The target is an anti-sigma factor antagonist from an Actinomycetes bacterium.

Target sequence: MQIEQTSNPDRHVITVSGEVDLASSPQLDVAIISVLDSGAKAVAIDLSEVTFMDSSGLGVIVRGLKRCREADIDLDLVITNERVLKVFGITGLDQVIPIHSSISDI

Starting antibody Fv, numbered sequentially along each chain: VH: QVQLQQSGPDVVRPGVSVKISCKGSGYTFSDYNMHWVKQSHAKSLEWIGVIERDKGTTKYNQKFKGKAAITVDKSSSTAYLELARLTSEDSAIYYCASGRSWTGMQYWGQGTSVTVSS VL: DIVLTQSPATLSVTPGDSVSLSCRASQTIFDSLHWYQQKSHESPRLLIKYVSMLDSGIPSRFSGSGSGTDFTLSINSVETEDFGMYFCQQAKRGLGTFGAGTKLELK

Co-folded model of the target and the binder:
């Protein structure tokens, strides 16, 4: 799993590639906390290059959502992989977190 | 201190339009969505619509499409609600309300009374 | 498209009573529900966001619970300053549906 961060005037973007599982998900959790601690006004997590996500990865996203809500910050996701989208659909998270096909659609 | 200051009361004739202003201060105006809410004589609240902070996209309650138009002037940190072809059903208090996210309308203006009379 | 039904329409209480106000959605809205208070001659005030998160400066005697379709605002030991209208609202991008409100008044 690789993580990159970019900061725009409108939002901070966390770009993730590879697999988000029990071994790698703590790194994403730390990245989300770091962005919020930096004073981000809005957060996007770009998962378009993520090939696999399990319950550990979903747990990080759920915790990230809670932190953003407490901070009055919008959280948006970018997901293009159909298997990853299906995981969000099964859990109902796609009804709670806005999901887009690209950053430009936010 | 965040403040949303609305224009004063309007008494208007049926069939005309009215434009209500809402000036924001004490915060970065462009960081917040601006909502408009109608409160009728029965005290019920109706969401009219929003102009979103980023791209300025507007979204309306279907009931108010064709009736309401929401705009902003970023240089003066002012939002506007225009109500067209007024009838007695449009007599109400109109609030502007802002929030940084969809976590709620955190700041509210004092309300603007619109009275449609002949 | 959804309807939020608040009950009761009026709730008469004595200060010190504990009360619960109901908001029911016509279909699941998950945890996307906010609560507002409006005192006489005042603008609405955000109390609780996303079912149970108290907004800044809101006293801890207010709490929220529920999920899906059934939601509750609770006030533990009502104070005289709490009388007024209480509204629930669906917290969804592009939609802002409110319930009709519950009036909390002195018995």
């Amino acid at each position: 799993m690789q993580i990159e961060q970019t900061s725009n005037p409108d939002r901070h973007v966390i770009t993730v590639s590879g697999e988000v599982d029990l071994a790698s998900s703590p790194q994403l959790d730390v990245a989300i906390i770091s962005v919020l601690d930096s004073g981000a006004k809005a957060v996007a997590i770009d998962l378009s290059e993520v090939t696999f996500m399990d319950s550990s990865g979903l747990g990080v996203i759920v915790r990230g959502l809670k932190r953003c809500r407490e901070a009055d910050i919008d959280l948006d996701l970018v997901i293009t992989n159909e298997r990853v989208l299906k995981v969000f659909g099964i859990t109902g998270l796609d009804q709670v977190i806005p999901i887009h096909s690209s950053i430009s659609d936010i | 201190q965040v403040q949303l200051q609305q224009s004063g009361p309007d008494v208007v004739r049926p069939g005309v339009s009215v434009k209500i202003s809402c000036k924001g201060s004490g915060y970065t105006f462009s960081d917040y969505n601006m909502h408009w809410v109608k409160q009728s004589h029965a005290k019920s609240l109706e969401w009219i619509g929003v102009i979103e902070r980023d791209k300025g996209t507007t979204k309306y309650n279907q009931k108010f499409k064709g009736k309401a138009a929401i705009t902003v002037d970023k240089s003066s940190s002012t939002a506007y609600l225009e109500l067209a072809r007024l009838t007695s059903e449009d007599s109400a208090i109109y609030y502007c309300a802002s929030g940084r996210s969809w976590t709620g309308m955190q700041y509210w203006g004092q309300g603007t009374s619109v009275t449609v009379s002949s | 498209d959804i309807v939020l039904t608040q009950s009761p329409a009026t709730l008469s209480v004595t200060p010190g009573d504990s009360v619960s106000l109901s908001c029911r959605a016509s279909q699941t809205i998950f945890d996307s529900l906010h609560w507002y208070q409006q005192k006489s001659h005042e603008s609405p005030r955000l109390l609780i966001k996303y079912v149970s998160m108290l907004d800044s400066g809101i006293p801890s005697r207010f709490s929220g619970s529920g999920s899906g379709t059934d939601f509750t605002l609770s006030i533990n030991s009502v104070e005289t300053e709490d009388f007024g209208m209480y509204f629930c609202q669906q917290a969804k991008r592009g939609l802002g549906t409110f319930g009709a409100g519950t009036k909390l008044e002195l018995k």

Nothing here is measured in a laboratory: every structure and every effect on binding is a computer prediction.

## Trial 1

Problem: The template, meaning the best design so far, is initially the starting Fv. In CDR-H3, heavy-chain Trp102 packs against target Asp74 and hydrogen-bonds to it through the backbone, while heavy-chain Gln106 hydrogen-bonds to target Asp72. Which direction does binding move with W102R/Q106K?

Solution: Upward, in the prediction, and this variant becomes the template. Arg102 keeps both contacts and adds salt bridges to target Asp74 and Asp76, while Lys106 has no stable partner. A positive charge probably suits this acidic patch, though the trial cannot separate the two edits.

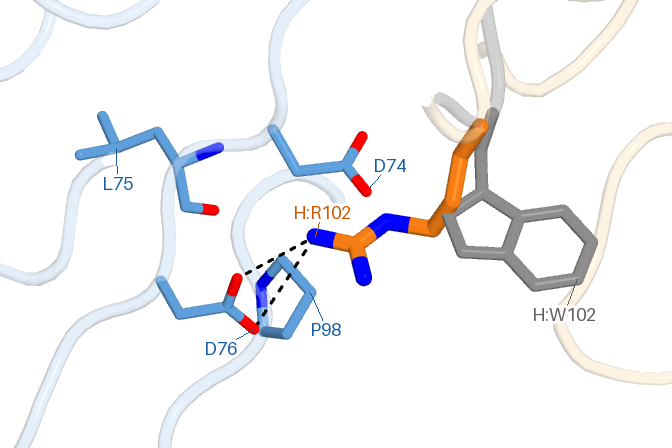
Heavy-chain W102R beside target Asp74, Leu75, Asp76 and Pro98, with the old side chain gray, the new one orange and target residues blue. Here and below, any dashes link polar atoms that lie close in one sampled model; the discussion ignores those that don't recur across predictions.

## Trial 2

Problem: Heavy-chain Arg100 in CDR-H3 hydrogen-bonds to the backbone of target Ala40 and rests on target Ile73. Light-chain Phe30 in CDR-L1 lies against target Gln95. If we introduce R100D/F30L, should we expect the binder to improve?

Solution: No, expect a steep decline. The variant cannot be placed reliably on the target, so its contacts are unknown. Either the charge reversal or the lost aromatic ring could be responsible.

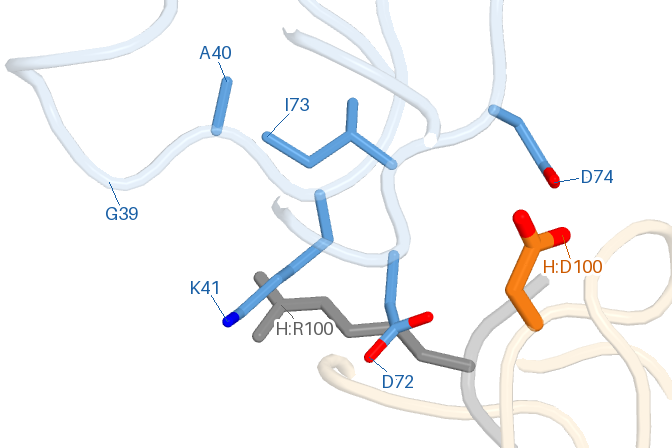
Heavy-chain R100D near target Ala40, Lys41, Asp72 and Ile73.

## Trial 3

Problem: Heavy-chain Ser101 in CDR-H3 only grazes target Asp72 and Asp74. Tell me whether S101K affects how the binder binds the target.

Solution: It seems to: predicted binding weakens. Lys101 merely brushes target Asp74, forming no salt bridge. Heavy-chain Arg100 gains a hydrogen bond to the backbone of target Lys41, but heavy-chain Asp31 loses its salt bridge to that lysine. The longer side chain may disturb how the loop sits.

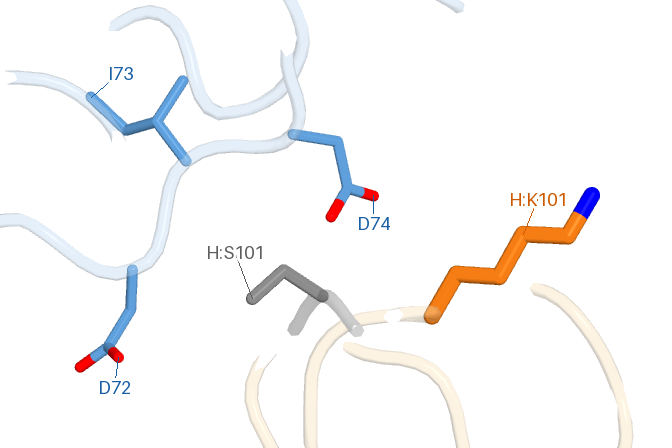
Heavy-chain S101K beside target Asp72, Ile73 and Asp74.

## Trial 4

Problem: Heavy-chain Arg100 touches the target's Ala40 backbone and Ile73, and heavy-chain Thr103, also in CDR-H3, just reaches target Asp72. Which direction does binding move with R100T/T103D?

Solution: Sharply downward, as modelled. Thr100 packs against target Asp72 instead, Asp103 scarcely meets target Arg69, and heavy-chain Asp31 loses its salt bridge to target Lys41. Both edits make the loop more negative beside an acidic surface, which may explain the fall.

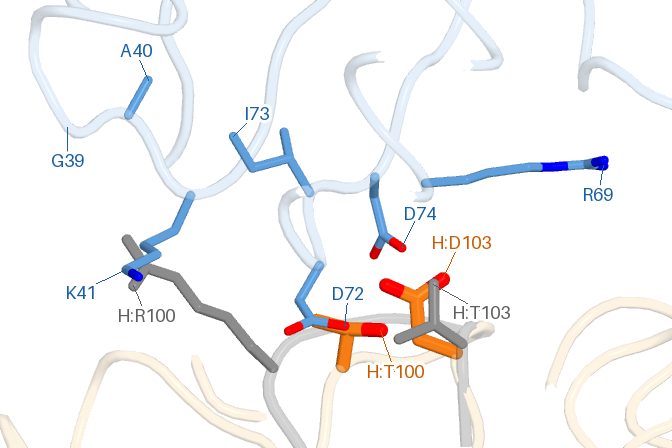
Heavy-chain R100T/T103D with target Ala40, Lys41, Arg69, Asp72 and Ile73.

## Trial 5

Problem: Heavy-chain Arg100 spans the target's Ala40 backbone and Ile73. With R100D alone, should we expect the binder to improve?

Solution: No, a large decline is predicted, and no dependable binding arrangement emerges. Aspartate is short, cannot donate a side-chain hydrogen bond and would likely repel target Asp72. This edit is enough to account for trial 2, leaving the effect of light-chain F30L unknown.

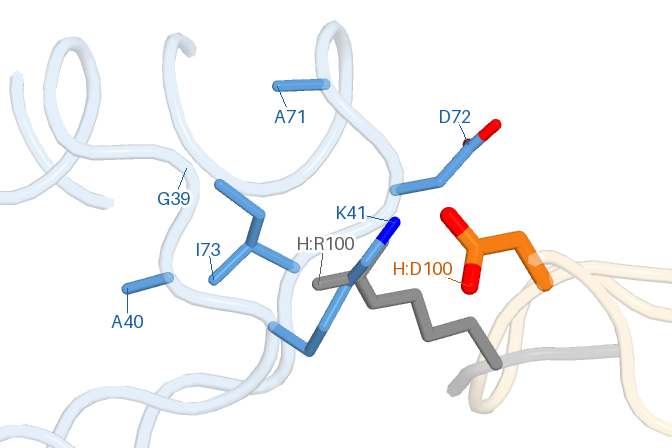
Heavy-chain R100D near target Ala40, Ala71, Asp72 and Ile73.

## Trial 6

Problem: Heavy-chain Ser101 lightly touches target Asp72 and Asp74, while light-chain Ala91 in CDR-L3 has no regular target contact. Tell me whether S101R/A91S affects binding.

Solution: It seems to: computed binding weakens greatly. Arg101 forms a salt bridge with target Asp76, but heavy-chain Arg102 loses its bridge to target Asp74. Ser91 stays out of contact. The new arginine may displace its neighbor, although a contribution from A91S cannot be excluded.

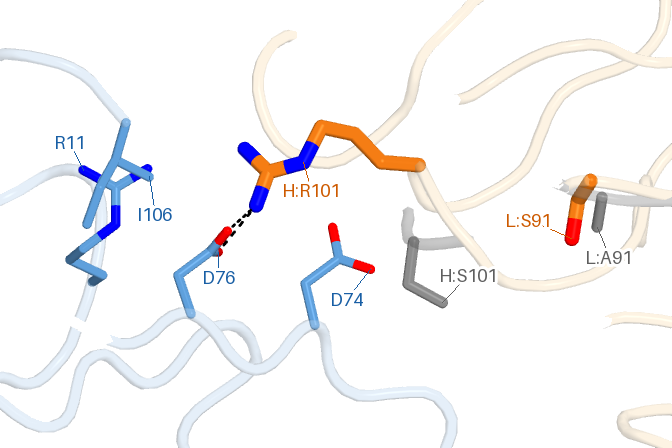
Heavy-chain S101R and light-chain A91S with target Arg11, Asp74 and Asp76, the old binder superimposed on the new pose.

## Trial 7

Problem: Light-chain Ser32 in CDR-L1 makes no lasting contact with the target. Which direction does binding move with S32M?

Solution: Upward, by prediction, and this variant is the new template. Met32 packs against Val96 in a target helix, and heavy-chain Arg100 now hydrogen-bonds to the backbone of target Ala71. Methionine's flexible, nonpolar chain probably covers a hydrophobic spot that serine cannot reach.

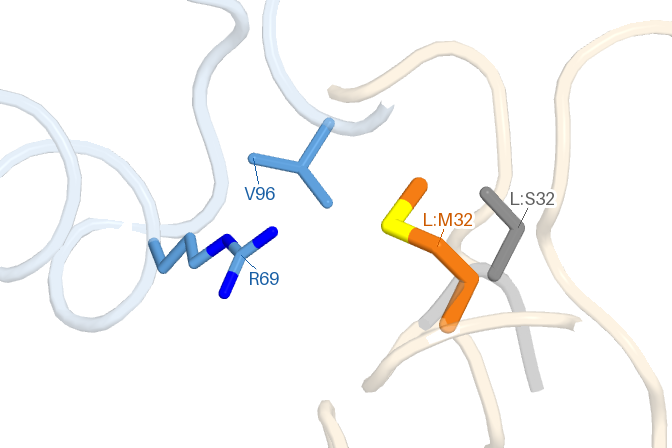
Light-chain S32M beside target Arg69 and Val96.

## Trial 8

Problem: Heavy-chain Arg102 forms salt bridges with target Asp74 and Asp76, and holds Asp74 through packing and a backbone hydrogen bond. It also lies near the like-charged target Arg11. Should we expect R102E to improve the binder?

Solution: No, expect a decline. Glu102 has no stable contact, and heavy-chain Arg100 loses its bond to target Ala71. Losing the attraction to two aspartates apparently outweighs any relief near target Arg11.

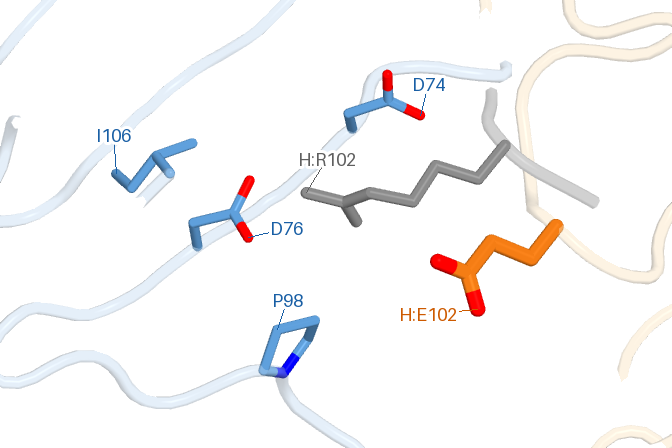
Heavy-chain R102E with target Asp74, Asp76, Pro98 and Ile106.

## Trial 9

Problem: Heavy-chain Arg102 pairs with target Asp74 and Asp76. Tell me whether R102Y affects binding.

Solution: It seems to: modelled binding weakens markedly. Tyr102 lies against target Pro98, with no salt bridges. Heavy-chain Ser101 trades its backbone bond with target Asp72 for one with Asp74, and heavy-chain Arg100 releases target Ala71. The loop seems to shift without its positive anchor. Tyrosine costs more than glutamate, so shape probably matters as well as charge.

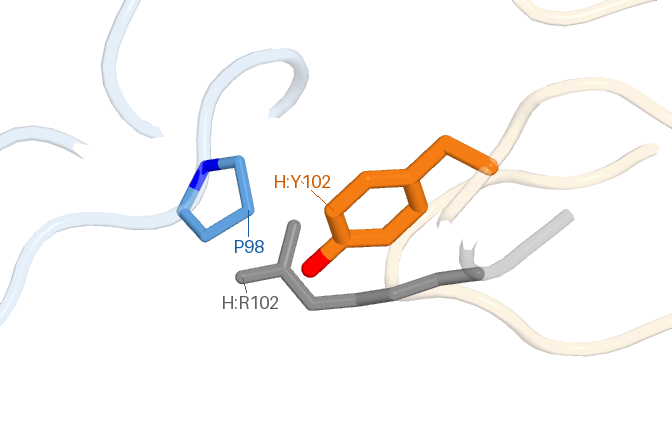
Heavy-chain R102Y beside target Pro98, the old binder superimposed on the new pose.

## Trial 10

Problem: Light-chain Phe30 rests on target Gln95 and Val96, and light-chain Tyr50 in CDR-L2 rests on target Arg69. Which direction does binding move with F30P/Y50T?

Solution: Steeply downward in the prediction, with no trustworthy placement on the target. Removing two broad rings probably strips much of the light chain's packing, and proline may also bend CDR-L1. Neither edit can be blamed individually.

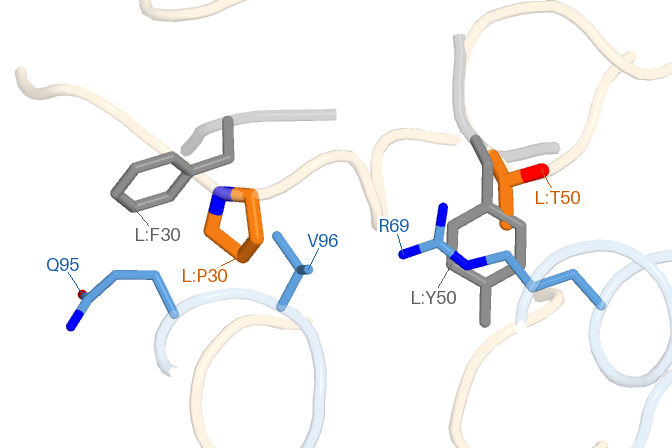
Light-chain F30P/Y50T with target Arg69, Gln95 and Val96, the variant superimposed on the template's pose.

## Trial 11

Problem: Heavy-chain Arg100 hydrogen-bonds to the backbone of target Ala71 and packs against Ile73. Heavy-chain Thr103 has no consistent partner in this template. If we introduce R100K/T103S, should we expect improvement?

Solution: No, expect a decline. Lys100 leans on target Asp72 in place of those contacts, and Ser103 remains unpaired. The charge is preserved, so arginine's reach and flat, hydrogen-bonding tip may be what is missed, though T103S could contribute.

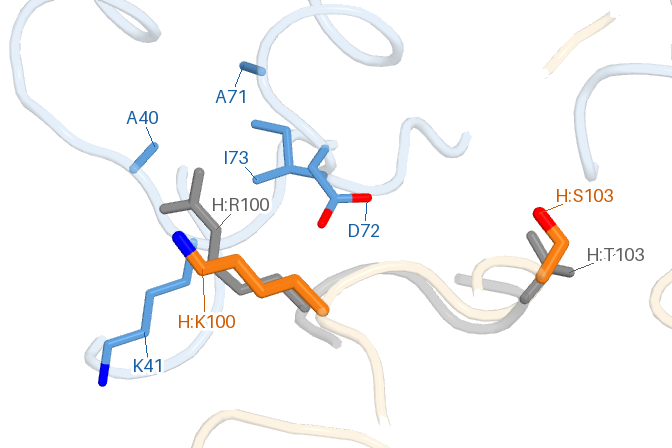
Heavy-chain R100K/T103S near target Ala71, Asp72 and Ile73.

## Trial 12

Problem: Heavy-chain Arg53 in CDR-H2 hydrogen-bonds to the backbone of target Asp10, close to the positive charges of target Arg11 and Lys41. Tell me whether R53T affects binding.

Solution: It seems to: predicted binding is much weaker. Thr53 makes no stable contact, heavy-chain Asp54 loses target Asp10 and Arg11, and heavy-chain Arg100 loses target Ala71. New CDR-H3 contacts with target Asp74, Leu75 and Pro98 do not compensate. Arg53 likely holds this edge in place despite the nearby like charges.

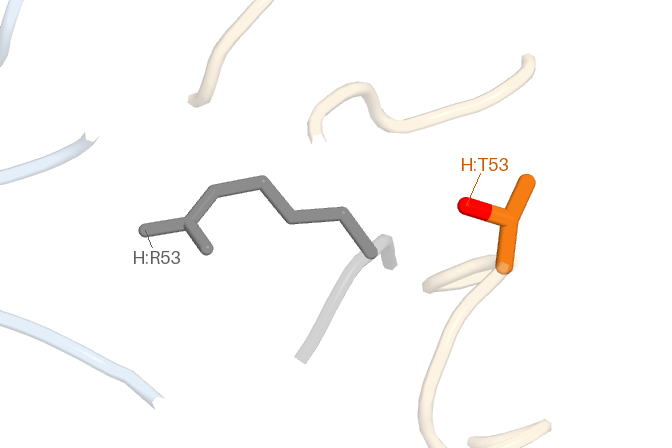
Heavy-chain R53T, the old binder superimposed on the new pose, with no target residue near enough to show.

## Trial 13

Problem: Heavy-chain Ser101 shares a backbone-to-backbone hydrogen bond with target Asp72 and packs against Ile73. Which direction does binding move with S101T?

Solution: Nowhere; predicted binding stays about flat, and the template is kept. Thr101 lacks that hydrogen bond but nestles against target Asp72, Ile73 and Asp74. One extra methyl group appears to fit, with added packing perhaps offsetting the lost bond.

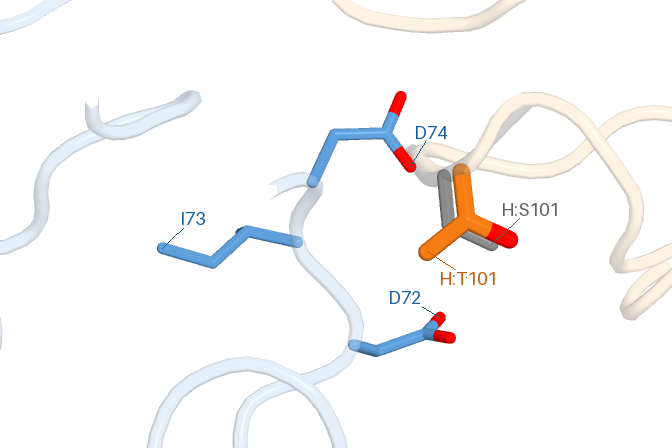
Heavy-chain S101T beside target Asp72, Ile73 and Asp74.

## Trial 14

Problem: Heavy-chain Ser101 sits against the target loop at Asp72 and Ile73. With S101R alone, should we expect the binder to improve?

Solution: No, expect a severe decline. Arg101 reaches target Asp76 for a salt bridge but also approaches target Arg11. Heavy-chain Asp31 loses target Lys41, and heavy-chain Arg53 loses target Asp10. Accommodating a long side chain here seems to pull other heavy-chain loops off their partners.

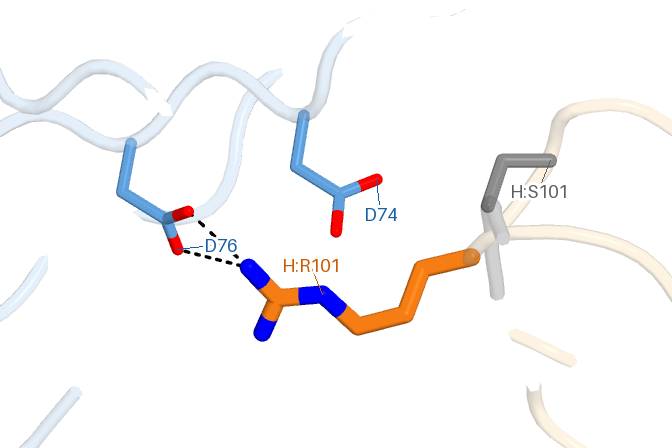
Heavy-chain S101R with target Asp74 and Asp76, the old binder superimposed on the new pose.

## Trial 15

Problem: Heavy-chain Arg100 contacts the target's Ala71 backbone and Ile73, while light-chain Asp31 in CDR-L1 forms a salt bridge with target Arg69. Tell me whether R100N/D31Q affects binding.

Solution: It seems to: computed binding drops heavily, and the complex has no reliable arrangement. Each edit neutralizes a charge that complements the nearby target surface, and asparagine is much shorter than arginine. Their separate shares are unknown.

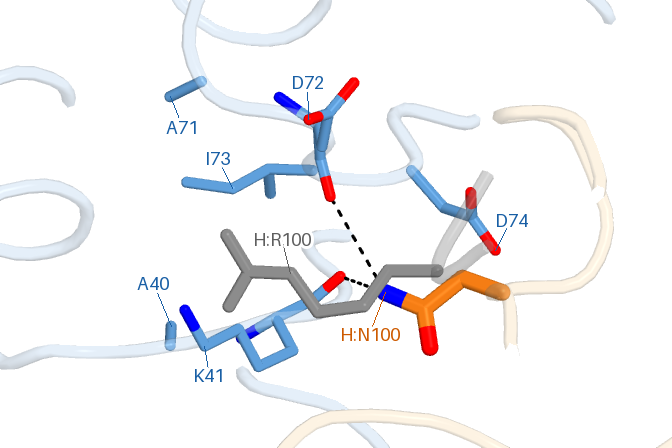
Heavy-chain R100N near target Ala71, Asp72, Ile73 and Asp74.

## Trial 16

Problem: Heavy-chain Asp54 in CDR-H2 packs against target Asp10 and forms a salt bridge with target Arg11. Which direction does binding move with D54A?

Solution: Nowhere; modelled binding is essentially level, so the template stands. Ala54 keeps the packing and gives up the bridge. That bridge may be worth little because it places an aspartate beside the negative target Asp10.

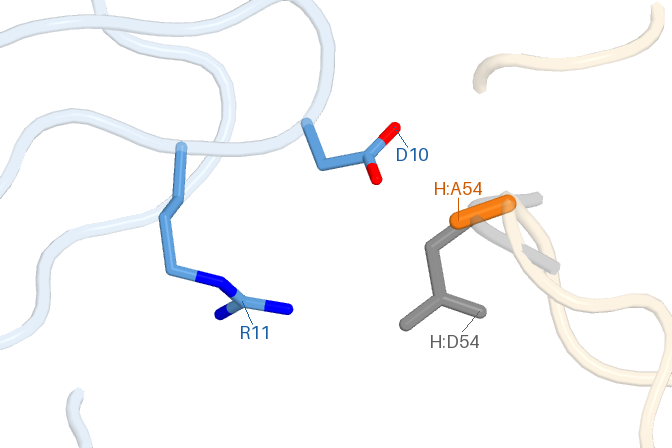
Heavy-chain D54A beside target Asp10 and Arg11.

## Trial 17

Problem: Heavy-chain Ser101 touches target Asp72 and Ile73. Light-chain Lys49, a framework residue, hydrogen-bonds to the backbone of target Arg69 and forms a salt bridge with Asp72. Should we expect S101R/K49R to improve the binder?

Solution: No, expect a large decline. Arg101 again pairs with target Asp76, while the heavy chain loses contacts with target Lys41 and Asp10. Arg49 keeps the backbone bond but not the bridge. S101R alone already causes a large predicted loss, so K49R's own effect is unclear.

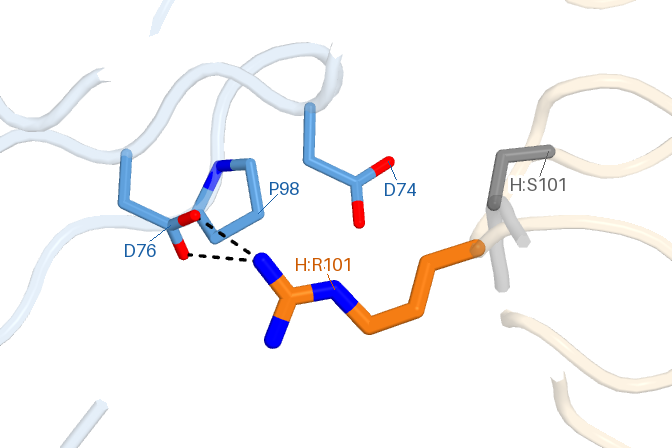
Heavy-chain S101R with target Asp74, Asp76 and Pro98, the old binder superimposed on the new pose.

## What the target wants

The best design is the template from trial 7, carrying heavy-chain W102R/Q106K and light-chain S32M. Its interface is modelled with confidence, and it is predicted to bind far better than the starting Fv.

Final sequence: VH: QVQLQQSGPDVVRPGVSVKISCKGSGYTFSDYNMHWVKQSHAKSLEWIGVIERDKGTTKYNQKFKGKAAITVDKSSSTAYLELARLTSEDSAIYYCASGRSRTGMKYWGQGTSVTVSS VL: DIVLTQSPATLSVTPGDSVSLSCRASQTIFDMLHWYQQKSHESPRLLIKYVSMLDSGIPSRFSGSGSGTDFTLSINSVETEDFGMYFCQQAKRGLGTFGAGTKLELK

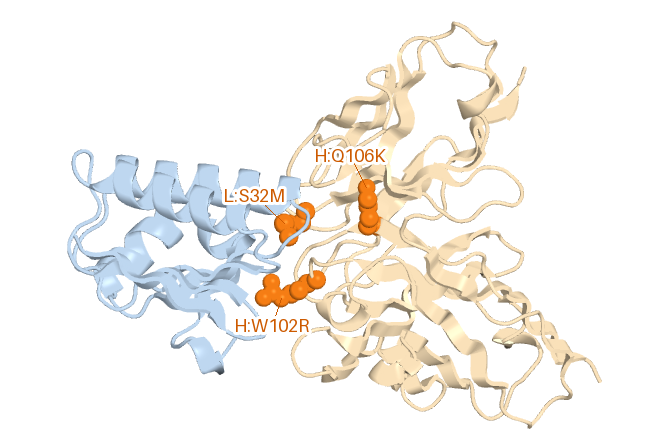
The whole final complex, with the target pale blue, the binder pale orange and side chains that differ from the start as orange spheres.

The predictions favor a CDR-H3 with two arginines flanking a small residue. Heavy-chain Arg100 holds target Ala71 and Ile73, heavy-chain Arg102 pairs with target Asp74 and Asp76, and position 101 between them suits serine or threonine. In CDR-H2, they favor heavy-chain Arg53 against the backbone of target Asp10, while position 54 tolerates alanine. Heavy-chain Lys106 has no demonstrated benefit of its own.

On the light chain, they favor a nonpolar side chain long enough to reach target Val96, as Met32 does. Light-chain Phe30 covers target Gln95 and Val96, light-chain Asp31 and Tyr50 meet target Arg69, and light-chain Lys49 pairs with target Asp72. These four look worth keeping, though none is changed alone.

The predictions disfavor replacing heavy-chain Arg53, Arg100 or Arg102, making CDR-H3 more acidic, and putting a long basic side chain at heavy-chain 101, where even a new salt bridge comes at the cost of contacts elsewhere.